How does a small helical protein hold on to a surface rich in loops and glycines? On our target, a RICIN domain-containing protein from Phenylobacterium sp., the site mixed exposed backbone with aromatic rings and scattered charges. A binder had to cover the greasy patches while giving polar groups something in return for the water they lost.

Here is the target sequence: MADYRCRIVPYVTTSKYLSVTDEYFGTYKPVLRSIDQGPGTIWRRRDRGPGAFHLIHEGTNHALIWMGGSGLGLLHPDTYQREVDEDFLIFTGDLLDPAPWFALNNNEHDKVVDVDHGRTDENTPVIGFPWNGGDNQKWRMEDA

And here is the starting design, a 64-residue minibinder with two helices: MKKFESKKEFLEWQFEHFLDYFISSRENLKNNPKYADYSDEEIKKLAKEFFEEYEEDILKSFEK

In silico complex, binder last:
């Protein structure tokens, strides 16, 4: 089954996409970045079943994972991790504009993917945060 | 990209940002029924708990 190649697009800006930092202390951190000539903003969505999926950053081959607190990070493919920490689900909620926008959530961690403070600068952190219906918790996927 | 000279410097910067974000998000957090009745002091405590869990995971990850 082929992965879906996409860019993950925040509501708060039209000029930047979910991406990763350069390697930092042996890992990558999720951030907003403008499109480059490489795969920096390209993700592979891999369905896992009953509505859950994994998100793999194409340029690093690292999976996006939920960490403690407001943590969101990237896991090296050779590192063992529980599948529940790699799962993402689409949540549309009554408070979100229903189309085409959605939240990306994890029920176990009770968090959504969030653009820190709603900032739109290059390298703005992307974190896990309690759902609150804010525009900076709204995303869509776009064919890459 | 902001450069940090050490793990400690990164964590200190991150703590400041988490705390500030929980406080600035207070009104929007009322939309989440789990936190709708939290006082400002409870929100600050929540931010500290979130940071402590984050710090723990970061320290474990960077050890191996």
């Amino acid at each position: 089954m082929a992965d879906y190649r996409c860019r993950i697009v925040p509501y708060v800006t039209t000029s930047k996409y979910l991406s990763v930092t350069d390697e930092y202390f042996g890992t990558y951190k999720p951030v907003l970045r403008s499109i480059d000539q490489g795969p920096g903003t390209i993700w592979r969505r891999r369905d896992r079943g009953p509505g859950a999926f994994h998100l793999i950053h194409e340029g690093t081959n690292h999976a996006l994972i939920w960490m403690g607190g407001s943590g969101l990070g990237l896991l090296h493919p050779d590192t063992y991790q529980r599948e529940v920490d790699e799962d993402f689900l689409i949540f549309t909620g009554d408070l979100l504009d229903p189309a085409p926008w959605f939240a990306l959530n994890n029920n176990e961690h009770d968090k959504v993917v969030d653009v820190d403070h709603g900032r739109t600068d290059e390298n703005t952190p992307v974190i896990g945060f309690p759902w609150n219906g804010g525009d900076n918790q709204k995303w869509r996927m776009e064919d890459a | 990209m902001k450069k940090f000279e050490s793990k400690k410097e990164f964590l200190e910067w991150q703590f400041e940002h988490f705390l500030d974000y929980f406080i600035s998000s207070r009104e929007n957090l009322k939309n989440n029924p789990k936190y709708a009745d939290y006082s400002d002091e409870e929100i600050k405590k929540l931010a500290k708990e979130f940071f402590e869990e984050y710090e723990e995971d970061i320290l474990k990850s960077f050890e191996k």

Every structure and binding outcome I describe came from computation, and none was measured. A script chose replacements in the binder, and each trial applied them to the best design so far, which I will call the current lead.

The first trial was M1A/F50R/E53Y. In the binder, Met1 lay against target Thr21, Phe50 covered target Gly69, Ser70, Lys111 and Pro130, and Glu53 touched target Gly68 and hydrogen-bonded to the Gly69 backbone. The predicted verdict was that binding worsened. The variant could not be placed reliably on the target, so I cannot say which replacement mattered.

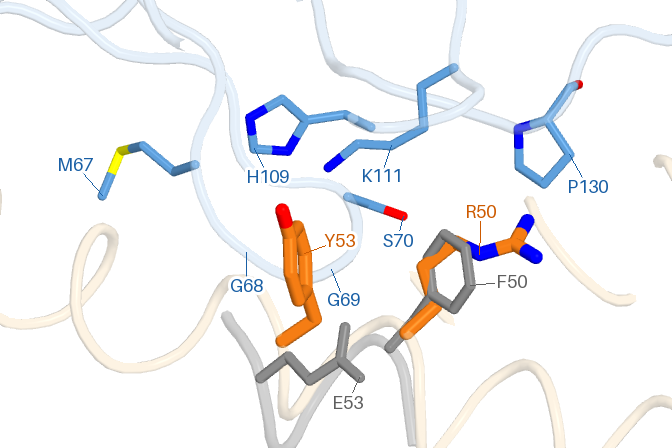
F50R/E53Y is overlaid on the earlier pose near target Gly68, Gly69 and Pro130, with old side chains gray, new ones orange and target residues blue. Only one of the repeated predictions is pictured each time, with dashes for its possible hydrogen bonds; the text goes by what most predictions agree on, which may be fewer bonds.

Trial two was M1D/S25L/F62M. Besides Met1, it changed binder Ser25, which rested on target Phe129, and binder Phe62, which met target Phe25. In the model, these replacements seemed to diminish affinity. No dependable pose emerged, although giving up the contact between aromatic rings at position 62 was one possible cost.

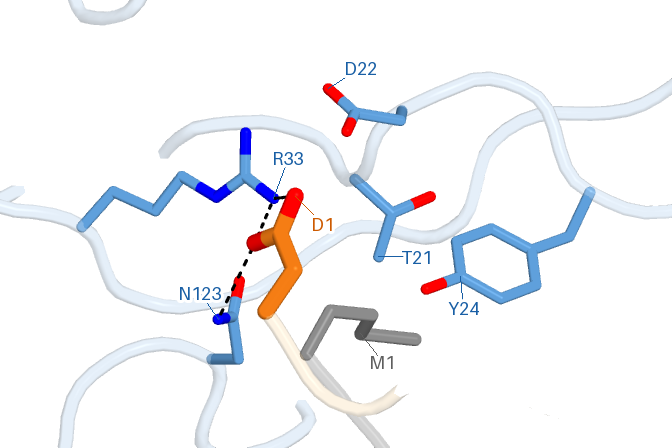
M1D appears beside target Thr21, Asp22, Tyr24 and Arg33.

In trial three, Y35L/I58V, the binder's loop residue Tyr35 had leaned on target Pro130, while its Ile58 only grazed target Lys29 and Met67. Given this pair, the variant was expected to fall short of the current lead. Its contacts were uncertain. Aromatic rings often sit well against proline, and leucine may have been a poor substitute.

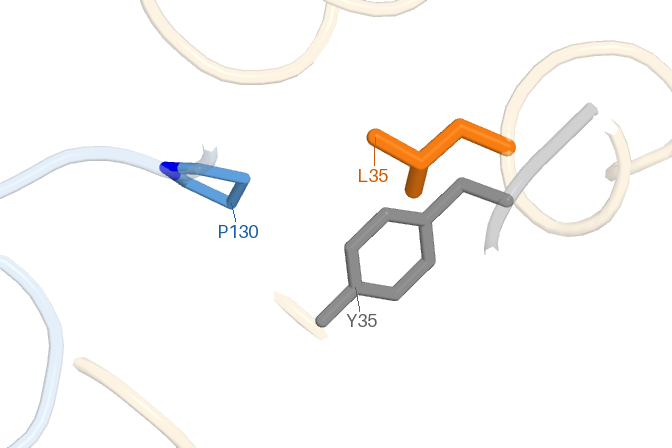
Y35L is superimposed on the earlier pose beside target Pro130.

Trial four, F50A/F62L, removed rings from the binder's second helix: Phe50, over the target's Gly69 region, and Phe62, against target Phe25. The variant was predicted to bind worse. With both rings changed together and no trustworthy placement, the loss could not be assigned to either.

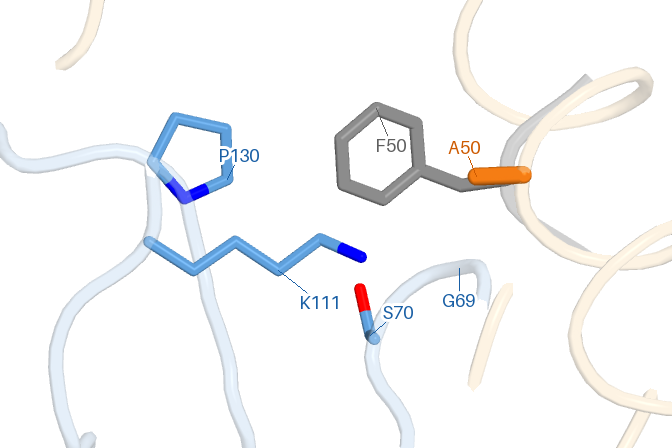
F50A is shown with target Gly69, Ser70, Lys111 and Pro130.

Trial five was K7L/D57L. Binder Lys7 had no steady partner, whereas binder Asp57 touched target Met67 and hydrogen-bonded to the Gly68 backbone. Were the binder to take on this pair, the computed result would be a loss of binding. The pose was unresolved, but a leucine side chain cannot make that hydrogen bond, which may have contributed.

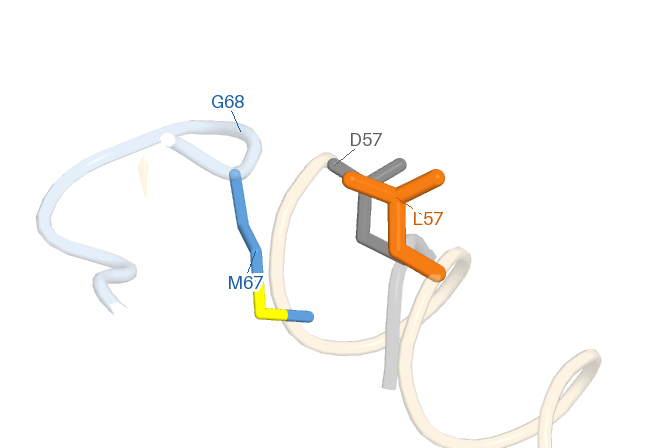
D57L is overlaid on the earlier pose near target Met67 and Gly68.

Trial six, S6L/Y54R, changed a serine that brushed target Phe25 and a tyrosine lying on target Gly71. Predicted binding worsened, and the new contacts could not be established. Glycine leaves the backbone open to a flat ring, so perhaps a flexible, charged arginine covered it less well.

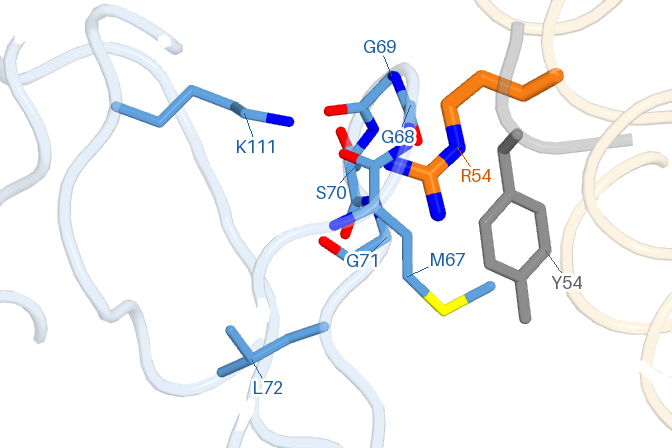
Y54R is set on the earlier pose beside target Met67, Gly68 and Gly71.

Trial seven was D20T/N31F, both in the binder's first helix. Asp20 had hydrogen-bonded to target His117, and Asn31 had touched target Trp131 and bonded to the Asn132 backbone. The pair seemed to lower the modelled affinity. Lost hydrogen bonds were a possible reason, though there was no reliable structure to check.

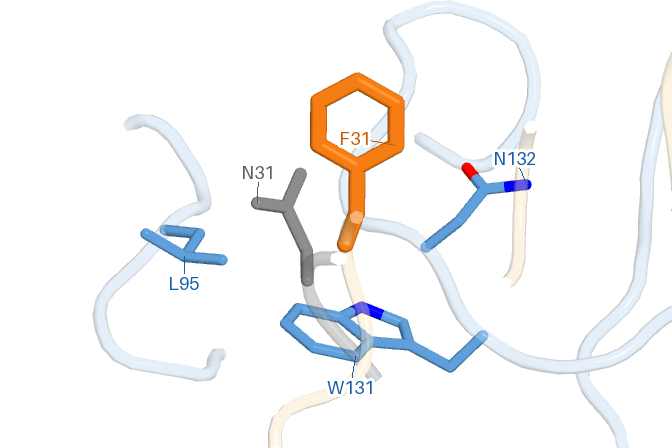
N31F is overlaid on the earlier pose near target Trp131 and Asn132.

Trial eight, N31M/Y35R, changed that same asparagine along with the binder tyrosine resting on target Pro130. This variant was expected to trail the current lead, and its position remained uncertain. Both trials that removed Tyr35 had now lost ground, which hinted at a useful ring without isolating it.

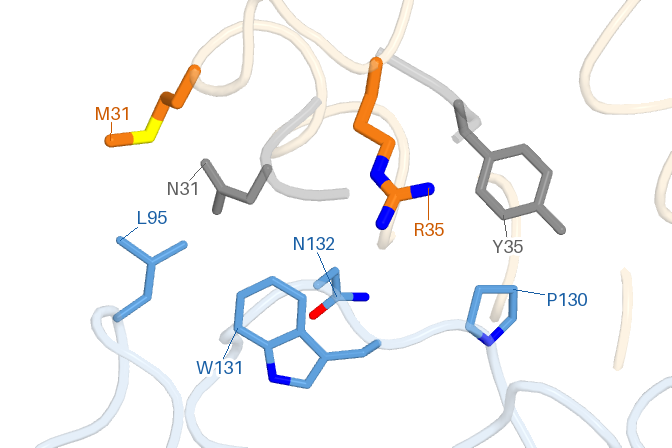
N31M/Y35R is superimposed on the earlier pose by target Pro130, Trp131 and Asn132.

Trial nine, M1N/I58Q, put amides in place of the methionine on target Thr21 and the isoleucine near target Lys29 and Met67. The variant was computed to bind less well. No clear pose explained this, though a polar residue at position 58 might have disturbed the binder's own packing.

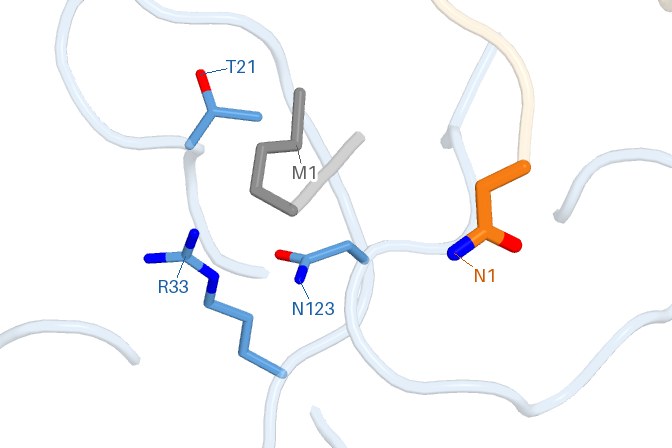
M1N is set on the earlier pose beside target Thr21, Arg33 and Asn123.

Trial ten was F4L/N28T/K34Y. In the binder, Phe4 skimmed target Phe25, Asn28 touched target Asn132, and Lys34 formed a salt bridge with target Asp110. Adopting these replacements would, by prediction, weaken binding. Tyrosine could not keep the salt bridge, but without a settled pose the cause stayed open. The starting design was still the current lead.

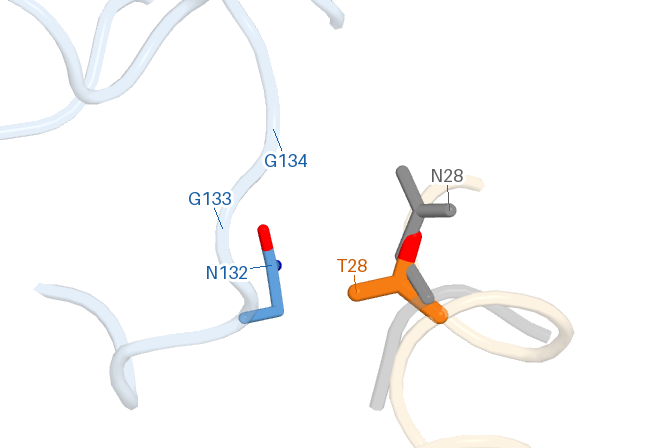
N28T is overlaid on the earlier pose near target Asn132, Gly133 and Gly134.

Trial eleven, M1Q/F50A, changed the methionine on target Thr21 and the ring spanning target Gly69, Ser70, Lys111 and Pro130. The predicted verdict was that binding improved, and this became the current lead. Binder Gln1 touched target Thr21 and Asn123 and hydrogen-bonded to target Arg33 and the Asp22 backbone, while binder Ala50 kept only target Gly69. Elsewhere, binder Lys7 reached target Phe25, and binder Tyr54 reached target Met67.

Recall that F50A had also appeared in a losing pair, so its company apparently mattered. Glutamine both donates and accepts hydrogen bonds and reaches farther than asparagine, which may have suited this polar patch, but M1Q was never tried alone.

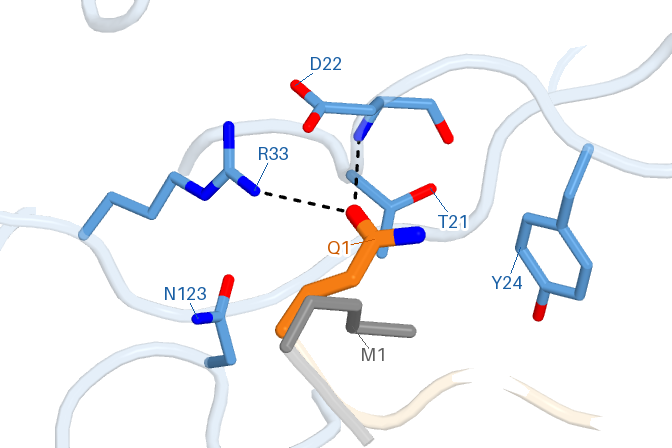
M1Q is shown among target Thr21, Asp22, Arg33 and Asn123.

Trial twelve was K7G/F22R/K64Y. In the binder, Lys7 lay on target Phe25, Phe22 sat against target Phe129 and Pro130, and Lys64 hardly reached target Gly26. Together they seemed to reduce predicted affinity sharply, leaving no credible pose. Glycine may have loosened the helix, and arginine may have brought a charge onto a nonpolar patch.

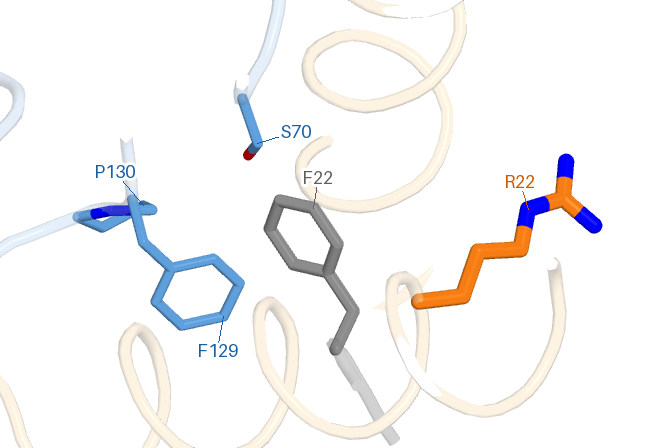
F22R is superimposed on the earlier pose by target Ser70, Phe129 and Pro130.

Trial thirteen, Q1K/S24A/D57S, changed the glutamine bonded to target Asp22 and Arg33, a serine grazing target His117, and the aspartate bonded to target Gly68. The variant was expected to fall far short of the current lead. Its contacts were unclear, but lysine might have been repelled by target Arg33, and serine might have been too short to reach the Gly68 backbone.

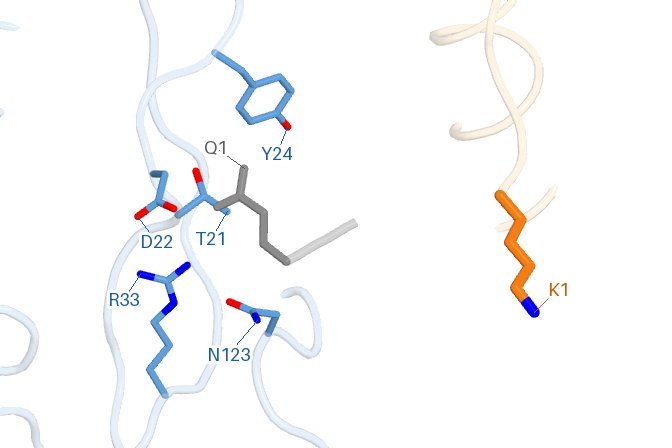
Q1K is overlaid on the earlier pose near target Asp22, Tyr24 and Arg33.

Trial fourteen was K2P/Q14E/F18I. In the binder, Lys2 had no lasting contact, Gln14 brushed target Lys29, and Phe18 rested on target Ser70. The variant was predicted to bind far better, and all three replacements were carried forward.

Binder Glu14 now formed a salt bridge with target Lys29, while Ile18 only skimmed target Ser70. The backbone of binder Pro2 hydrogen-bonded to target Tyr24, which binder Gln1 also engaged, and binder Phe10 gained target Phe25. Some contacts disappeared, including the bond from binder Asp20 to target His117. Charge pairing and a stiffer amino terminus plausibly outweighed those losses.

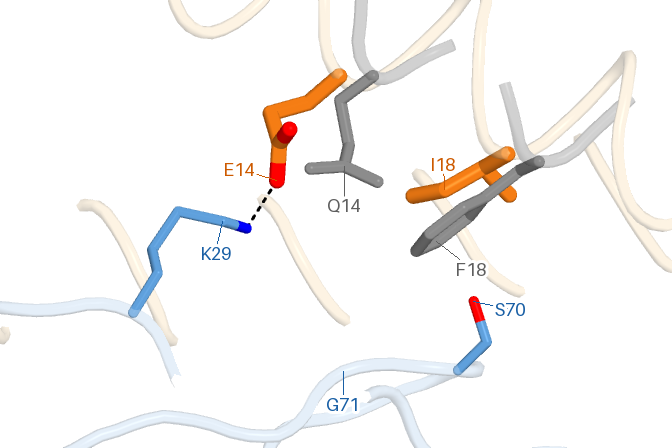
Q14E/F18I appears with target Lys29, Ser70 and Gly71.

Trial fifteen, Q1R/D57R, replaced the glutamine bonded to target Asp22, Tyr24 and Arg33, and the aspartate on target Met67 and Gly68. Were the binder to accept both, the modelled result would be a large loss of binding. Binder Arg1 made only glancing contacts. Binder Arg57 stayed on target Met67 and found a salt bridge with target Asp85, but lost the backbone bond and approached the like charge of target Arg82. The new salt bridge apparently could not repay those costs.

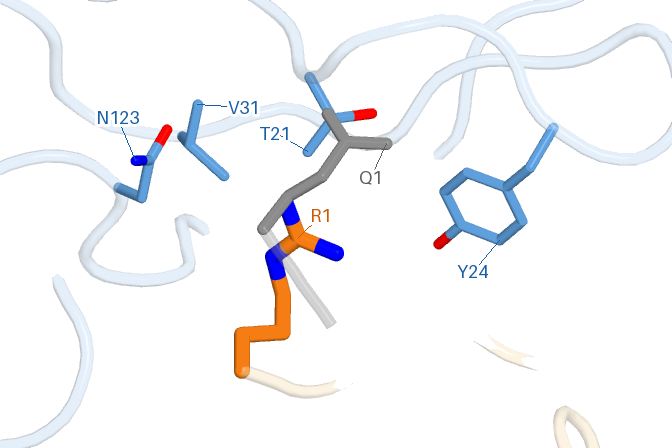
Q1R is shown near target Thr21, Tyr24 and Asn123, with the old binder laid over the new pose.

Trial sixteen was H17I/S61L. Binder His17 had no consistent partner, and binder Ser61 lightly touched target Gly26, Thr27, Met67 and Leu74. Computed binding improved, making this the current lead. Leu61 settled against target Thr27 and Met67, while Ile17 just reached target Asp116 and Pro125. Binder Asp20 regained its bond to target His117 as binder Tyr21 lost one to that residue's backbone. Leucine probably filled space that serine had left open, although isoleucine may have helped too.

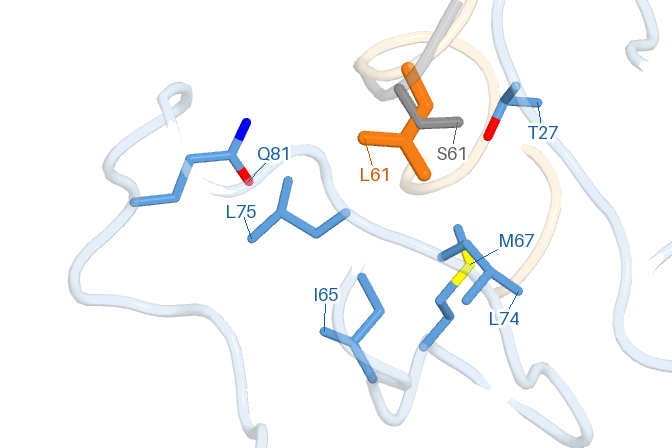
S61L is shown beside target Thr27, Met67 and Leu74.

Trial seventeen was F22Y/N28Q/N31K. Binder Phe22 lay on target Phe129, while binder Asn28 touched target Asn132 and binder Asn31 grazed it. The set seemed to enhance predicted affinity and was kept. Tyr22 preserved the ring contact and added a hydrogen bond to target Ser70, whereas Gln28 and Lys31 scarcely met target Asn132. Binder Ile17 also closed onto target Pro125, and binder Ser25 left target Phe129. The added hydroxyl offered the simplest explanation, though it was not isolated.

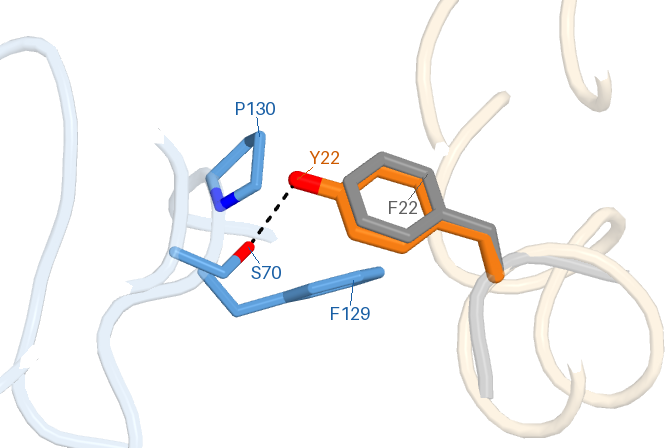
F22Y appears with target Ser70, Phe129 and Pro130.

Trial eighteen was L29V/P33G/K64Q. Binder Leu29 covered target Phe129 and Pro130, while binder Pro33 and Lys64 had no steady partners. Given these replacements, the variant was expected to fall far below the current lead. Gln64 gained hydrogen bonds to target Thr27 and the Leu74 and His76 backbones. However, Val29 shifted to target Asn132, and binder Asn32 and Tyr54 lost their bonds to the target backbone. A shorter side chain and a floppier loop may have unsettled the interface more than the new bonds helped it.

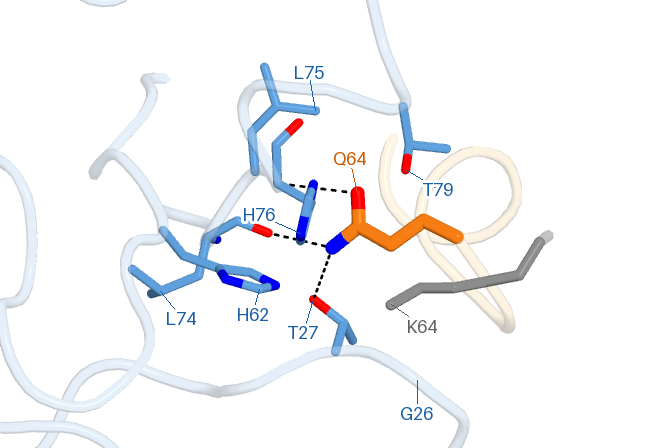
K64Q is shown near target Thr27, Leu74 and His76, with the old binder laid over the new pose.

Trial nineteen, E14Q/Y22F, changed the glutamate paired with target Lys29 and the tyrosine bonded to target Ser70. The variant was predicted to bind far worse. Binder Gln14 still touched target Lys29, and binder Phe22 still touched target Phe129, but the salt bridge and hydrogen bond were gone. Because the packing survived, I infer that one or both of those polar interactions mattered.

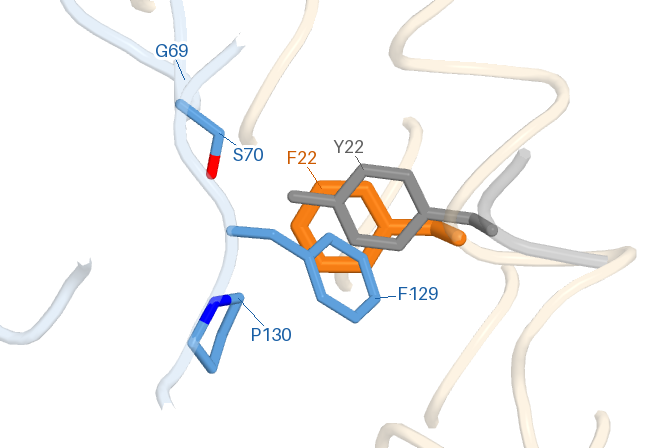
Y22F is shown beside target Ser70, Phe129 and Pro130.

The best design overall was therefore the one from trial seventeen, carrying M1Q/K2P/Q14E/H17I/F18I/F22Y/N28Q/N31K/F50A/S61L. Its interface was modelled with confidence, and it was predicted to bind far better than the start.

Here is its sequence: QPKFESKKEFLEWEFEIILDYYISSREQLKKNPKYADYSDEEIKKLAKEAFEEYEEDILKLFEK

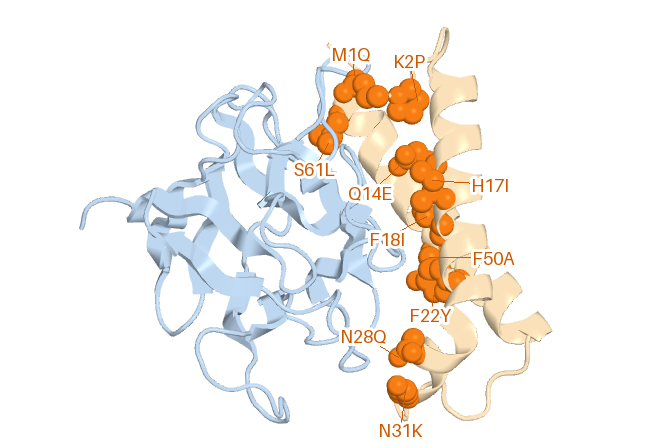
The whole final complex has the target in pale blue and the binder in pale orange, with side chains that differ from the start as orange spheres.

So what did this target want? Replacements always came in groups, so each preference is an inference. The predictions favored glutamine at binder position 1 for hydrogen bonds to target Asp22, Tyr24 and Arg33, followed by proline. They favored a negative charge at 14 opposite target Lys29, and tyrosine at 22, with its ring on target Phe129 and its hydroxyl toward target Ser70. They also favored aspartate at 57 for the target's Gly68 backbone, and aliphatic side chains at 17, 29 and 61, against target Pro125, Phe129 and Met67 respectively.

Binder Tyr21, never replaced, hydrogen-bonded to target Asp114 and Asn136. The binder's Phe4, Phe10 and Phe62 gathered around target Phe25, its Tyr35 covered target Pro130, and its Glu53 and Tyr54 held the glycine-rich stretch, where alanine sufficed at binder position 50.

The predictions went against variants that put positive charge at binder positions 1, 22, 35, 50, 54 or 57, introduced glycine, or traded established backbone hydrogen bonds for new contacts elsewhere. What they favored was close nonpolar packing, with polar groups of the right length and charge to meet their partners.